# Fitting a nanobody to SecB

How can one small binding surface suit both water-shy and charged side chains? The target, the protein-export chaperone SecB from Lactobacillales, offers a site of strands and helices where hydrophobic, acidic and basic residues lie close together. A nanobody must cover the greasy parts without leaving buried polar groups unpaired.

Target sequence: MTKENEQPVIYFQAYKIEKFSYIKKDNSKNTDSDEKKEEPFRISVSPGYDETNSRAVIEVHVIFNNDDISVDIAVNGYFDLVDGKTENFEKYLVINGTAILFPYIRSMVSMLTSLDNEHAILLPTINTKNLWNNKDK

Starting nanobody: QWQLVESGGGLVQAGGSLRLSCTASGFTFSNYNMGWYRQTAGNEREWVAFIFPSGGEAYADSVKGRFTISRDNAKNTVYLQMNSLKPEDTAVYYCAAWRDIFATPTHWGQGTPVTVSS

Structures and outcomes alike are computed rather than measured, with each effect read from the difference in interface score between predicted complexes. Numbering is sequential along each chain and follows no antibody scheme. Every mutation is made in the nanobody, on the best design so far, called the baseline.

## 1. Position 52

What follows from mutating phenylalanine 52 to glycine in CDR2?

The design is inferior by the score. Phe52 rests against the target's Ser46, Val57 and Glu59, and with glycine the nanobody has no reliable predicted placement. The ring probably supplies packing that holds CDR2 on these strands.

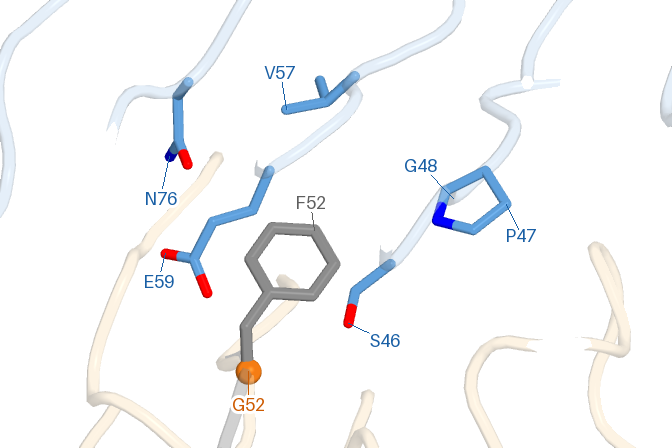
Phenylalanine 52 to glycine, overlaid on the earlier pose, with the old residue gray, the new one orange, and target residues including Ser46, Val57 and Glu59 blue. The close-ups each come from a single predicted structure, whose polar contacts are dashed; the description keeps to bonds found in a majority of the models.

## 2. Position 103

How does alanine 103 to glycine, in CDR3, fare?

It is expected to reduce affinity. Ala103 nestles among the target's Pro47, Gly48, Phe89 and Glu90, while its backbone hydrogen-bonds to Tyr49 and Glu90. The glycine variant cannot be placed with confidence. Removing the methyl group may both leave a gap and loosen the loop.

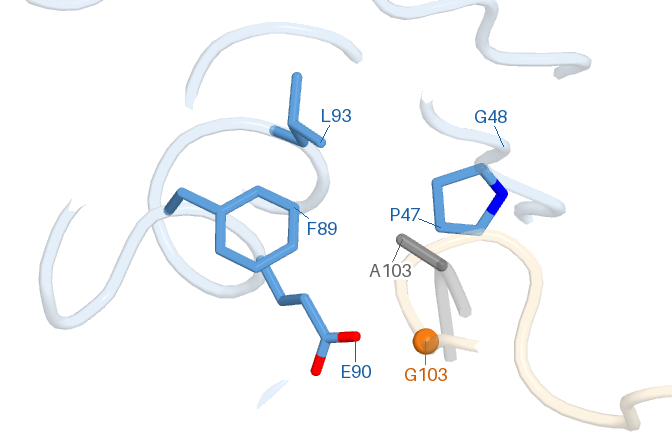
Alanine 103 to glycine, overlaid on the earlier pose near target Pro47, Gly48, Phe89 and Glu90.

## 3. Positions 57 and 101

What happens when glutamate 57 to threonine, in CDR2, accompanies isoleucine 101 to tyrosine, in CDR3?

The pair outperforms the start in silico and becomes the baseline. Ile101 touches the target's Val94 and Lys135; the larger Tyr101 keeps both and reaches Val45, Leu131 and Trp132. Glu57 only grazes the target's Glu18, Asn76 and Tyr78, whereas Thr57 makes a backbone hydrogen bond to Asn76. Fuller coverage of a hydrophobic patch and one less acid near Glu18 could each help, so neither mutation can claim the credit alone.

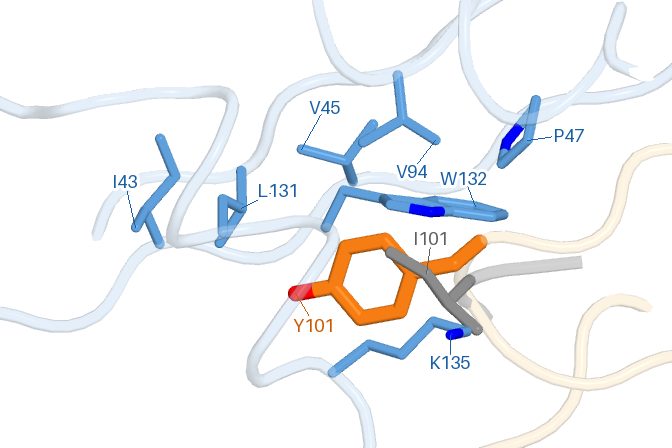
Isoleucine 101 to tyrosine, with target Val45, Val94, Leu131, Trp132 and Lys135.

## 4. Position 52

What does phenylalanine 52 to tyrosine do?

It underperforms the baseline in silico. The nanobody adopts a different pose, in which the ring leaves the target's Ser46, Val57 and Glu59 for Asn65, Asn66 and Asp67. The original niche may lack room or a partner for the added hydroxyl.

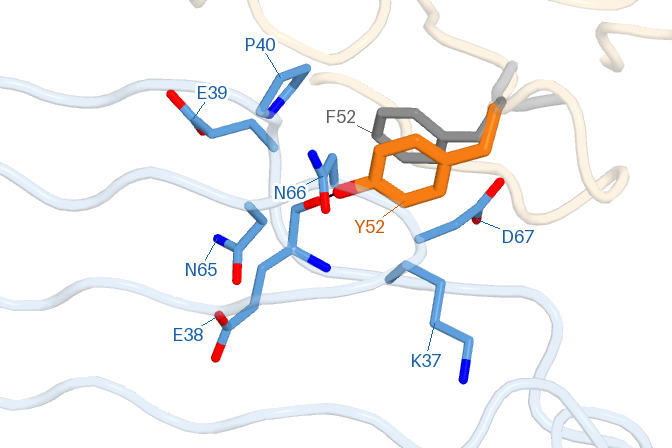
Phenylalanine 52 to tyrosine, with the earlier nanobody overlaid on the new pose near target Asn65, Asn66 and Asp67.

## 5. Position 52

And phenylalanine 52 to arginine?

This design is far inferior by the score. Arginine could in principle pair with the target's Glu59, but no trustworthy pose emerges. A flexible, charged chain is probably a poor substitute for a nonpolar ring against the target's Val57.

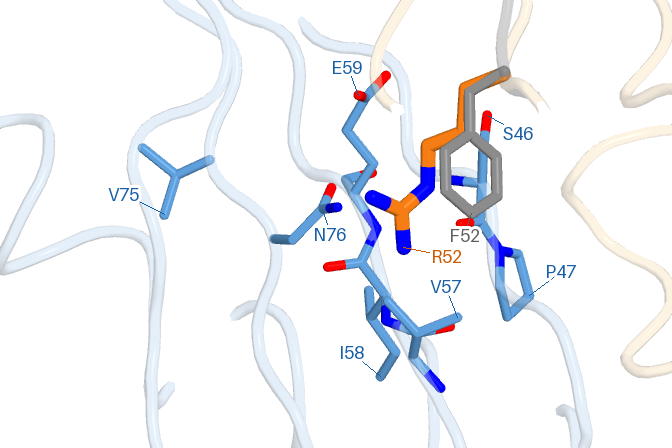
Phenylalanine 52 to arginine, overlaid on the earlier pose near target Ser46, Val57 and Glu59.

## 6. Position 54

What is the effect of serine 54 to glutamine in CDR2?

It is expected to enhance affinity greatly, and it is carried forward. Ser54 hydrogen-bonds to the target's Glu59 and touches His61. Gln54 hydrogen-bonds to the target's Lys19 and His61, holds Glu59 through its own backbone, and lies against Glu59, His61 and Ala74. The longer side chain seems to reach polar partners that serine cannot.

Elsewhere, the nanobody's Phe52 gains contact with the target's Pro47 and Gly48, although the backbone bonds to target Asn76 and Tyr49 disappear.

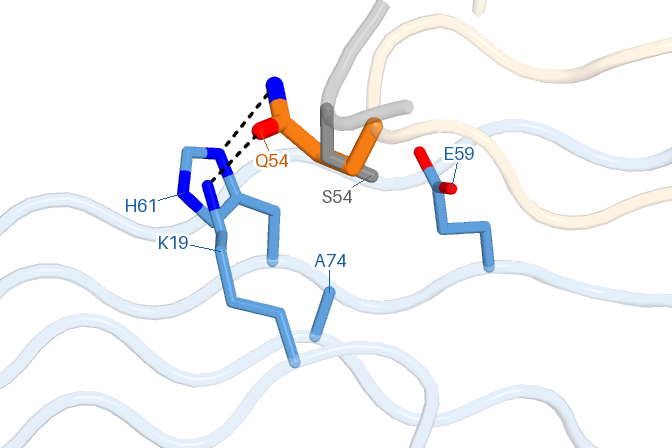
Serine 54 to glutamine, with target Lys19, Glu59, His61 and Ala74.

## 7. Position 54

How does glutamine 54 to asparagine compare?

It underperforms by a wide margin in silico. Asn54 keeps no stable contact with the target, the pose shifts, and the nanobody's Thr104 loses its hydrogen bond to target Glu90. Asparagine carries the same amide on a chain one carbon shorter, which suggests that reach matters here.

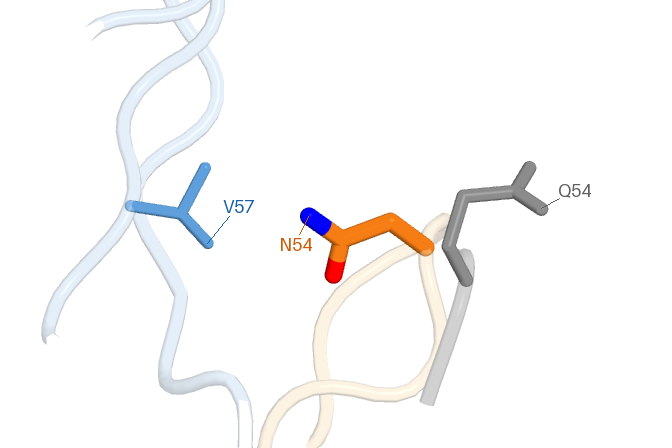
Glutamine 54 to asparagine, with the earlier nanobody overlaid on the new pose near target Val57.

## 8. Position 99

What comes of arginine 99 to tyrosine in CDR3?

The mutation is expected to reduce affinity sharply. Arg99 forms a salt bridge with the target's Asp136 and a hydrogen bond to the backbone of its Lys135. With tyrosine, the predicted complex is uncertain, plausibly because a neutral ring cannot replace that charge pairing.

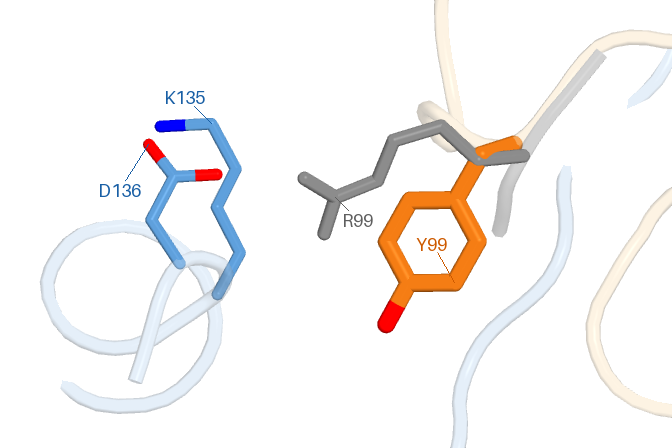
Arginine 99 to tyrosine, overlaid on the earlier pose near target Lys135 and Asp136.

## 9. Positions 52 and 101

Where does a design combining phenylalanine 52 to isoleucine with tyrosine 101 to glutamate rank?

By the score, it is far inferior. In the baseline, Phe52 covers the target's strands, while Tyr101 pairs backbones with target Val45 and leans on Val45, Val94, Leu131 and Lys135. The double mutant has no dependable pose. It removes both rings and brings a charge to a largely hydrophobic patch, and this comparison cannot separate those costs.

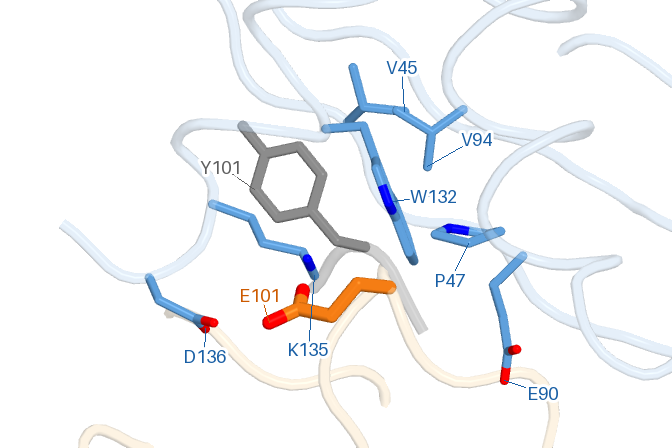
Tyrosine 101 to glutamate, overlaid on the earlier pose near target Val45, Val94, Trp132 and Lys135.

## 10. Position 53

What does proline 53 to leucine do in CDR2?

The design is about level by the score, so the baseline keeps proline. Pro53 only brushes the target's Ser46 and Glu59. Leu53 makes a backbone hydrogen bond to Glu59, and the contacts do not explain why this brings no clear gain.

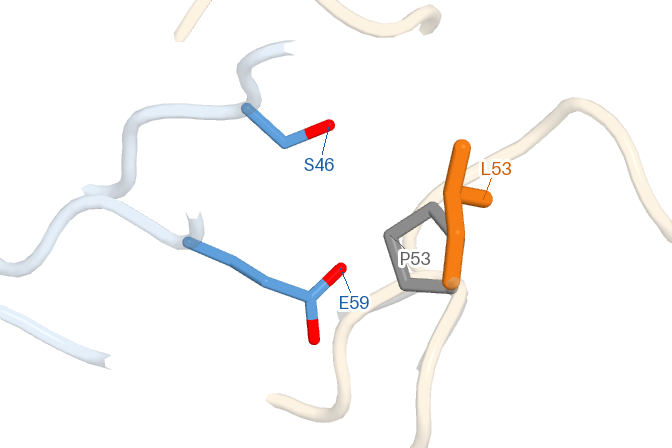
Proline 53 to leucine, with target Ser46 and Glu59.

## 11. Position 99

How does arginine 99 to leucine fare?

In silico, it underperforms severely. Leucine's side chain can reproduce neither of arginine's bonds to the target's Lys135 and Asp136, and no convincing pose is found. With both an aromatic and an aliphatic replacement falling short, the long, positively charged side chain looks important.

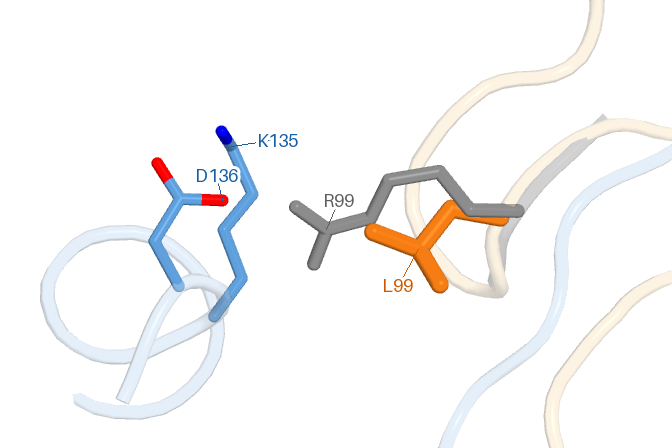
Arginine 99 to leucine, with target Lys135 and Asp136.

## 12. Position 52

What about phenylalanine 52 to isoleucine on its own?

It is expected to reduce affinity greatly. Phe52 spans the target's Ser46, Pro47, Gly48, Val57 and Glu59, whereas the isoleucine variant cannot be positioned reliably. Hydrophobicity alone seems insufficient without the flat ring. This mutation could account for the loss in design 9, leaving the effect of glutamate at 101 unknown.

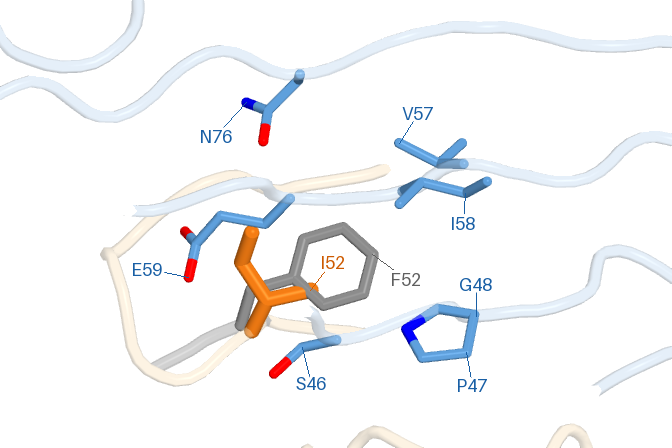
Phenylalanine 52 to isoleucine, overlaid on the earlier pose near target Ser46, Pro47, Gly48, Val57 and Glu59.

## 13. Positions 57 and 104

What results from threonine 57 to leucine in CDR2 together with threonine 104 to isoleucine in CDR3?

The pair is far inferior by the score. Position 57 makes only glancing contact before and after. Thr104 hydrogen-bonds to the target's Glu90, while Ile104 merely skims Tyr49, Phe89 and Glu90. The nanobody's Phe102 also loses its packing against target Glu90, Trp132 and Lys135. The missing hydroxyl may unsettle CDR3, but either mutation could contribute.

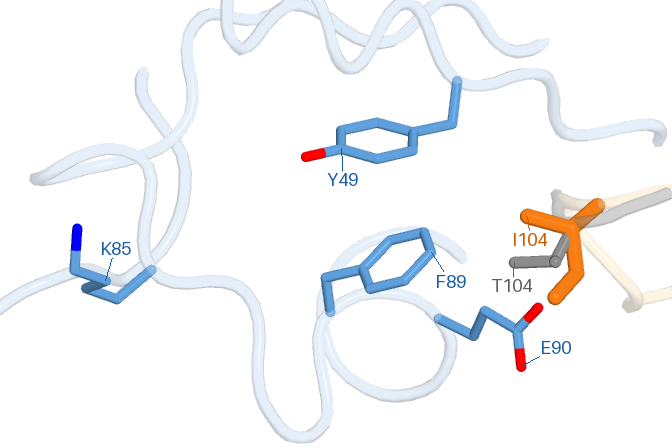
Threonine 104 to isoleucine, with target Tyr49, Lys85, Phe89 and Glu90.

## 14. Position 104

What happens with threonine 104 to valine?

The design underperforms in silico. Valine has nearly threonine's shape, with a methyl in place of the hydroxyl, and the hydrogen bond to target Glu90 gives way to a faint contact. The nanobody's Phe102 again parts from target Trp132. The close match in size points to the hydroxyl as the useful feature.

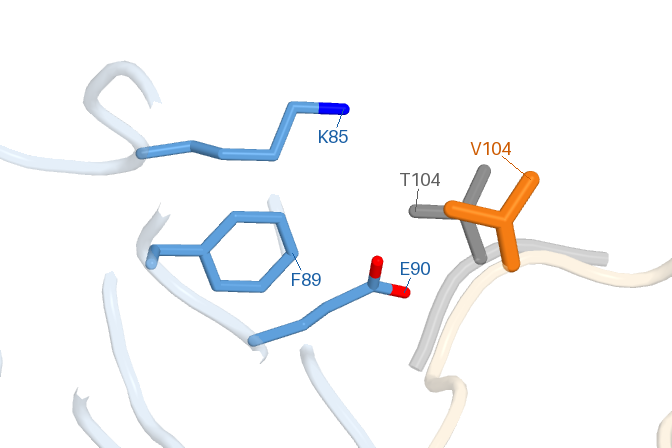
Threonine 104 to valine, with target Lys85, Phe89 and Glu90.

## 15. Position 50

What is the effect of phenylalanine 50 to leucine in CDR2?

The design is superior by the score and becomes the baseline. Leu50 keeps the contacts with the target's Gly48 and Val57 but gives up Tyr49. The nanobody's Phe52 now reaches target Ile58, and its Asp61 hydrogen-bonds to target Asn53. Against that, Asp61 nears the like-charged target Asp50, and the nanobody's Trp98 loses its bond to the backbone of target Pro47. A smaller side chain may let its neighbours settle, though these mixed changes give no clear explanation.

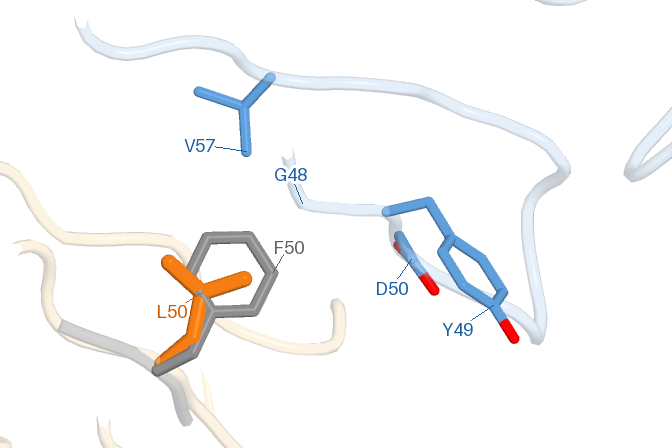
Phenylalanine 50 to leucine, with target Gly48, Tyr49, Asp50 and Val57.

## What SecB asks of a binder

Design 15 is the best overall, far superior to the start by the score, and its interface is predicted with confidence. It carries phenylalanine 50 to leucine, serine 54 to glutamine, glutamate 57 to threonine and isoleucine 101 to tyrosine.

Final nanobody: QWQLVESGGGLVQAGGSLRLSCTASGFTFSNYNMGWYRQTAGNEREWVALIFPQGGTAYADSVKGRFTISRDNAKNTVYLQMNSLKPEDTAVYYCAAWRDYFATPTHWGQGTPVTVSS

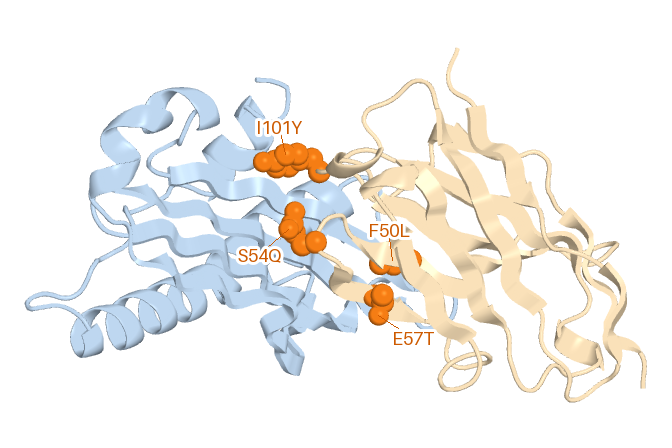
The whole final complex, with the target pale blue, the nanobody pale orange, and side chains that differ from the start as orange spheres.

In CDR2, the predictions favor phenylalanine at 52 over the target's strands, glutamine at 54 to reach target Lys19 and His61, and leucine over phenylalanine at 50. Position 53 accepts proline or leucine.

In CDR3, they favor arginine at 99 opposite target Asp136, alanine at 103 beside target Pro47 and Phe89, and threonine at 104 for its hydrogen bond to target Glu90. Tyrosine at 101 appears to suit the target's patch around Val94 and Leu131, although its gain is seen only together with threonine at 57.

The predictions disfavor glycine at 52 or 103, loss of the charge at 99, and nonpolar side chains at 104. Even conservative swaps rank lower where the fit seems precise: an added hydroxyl at 52, a shorter amide at 54, or a methyl in place of the hydroxyl at 104.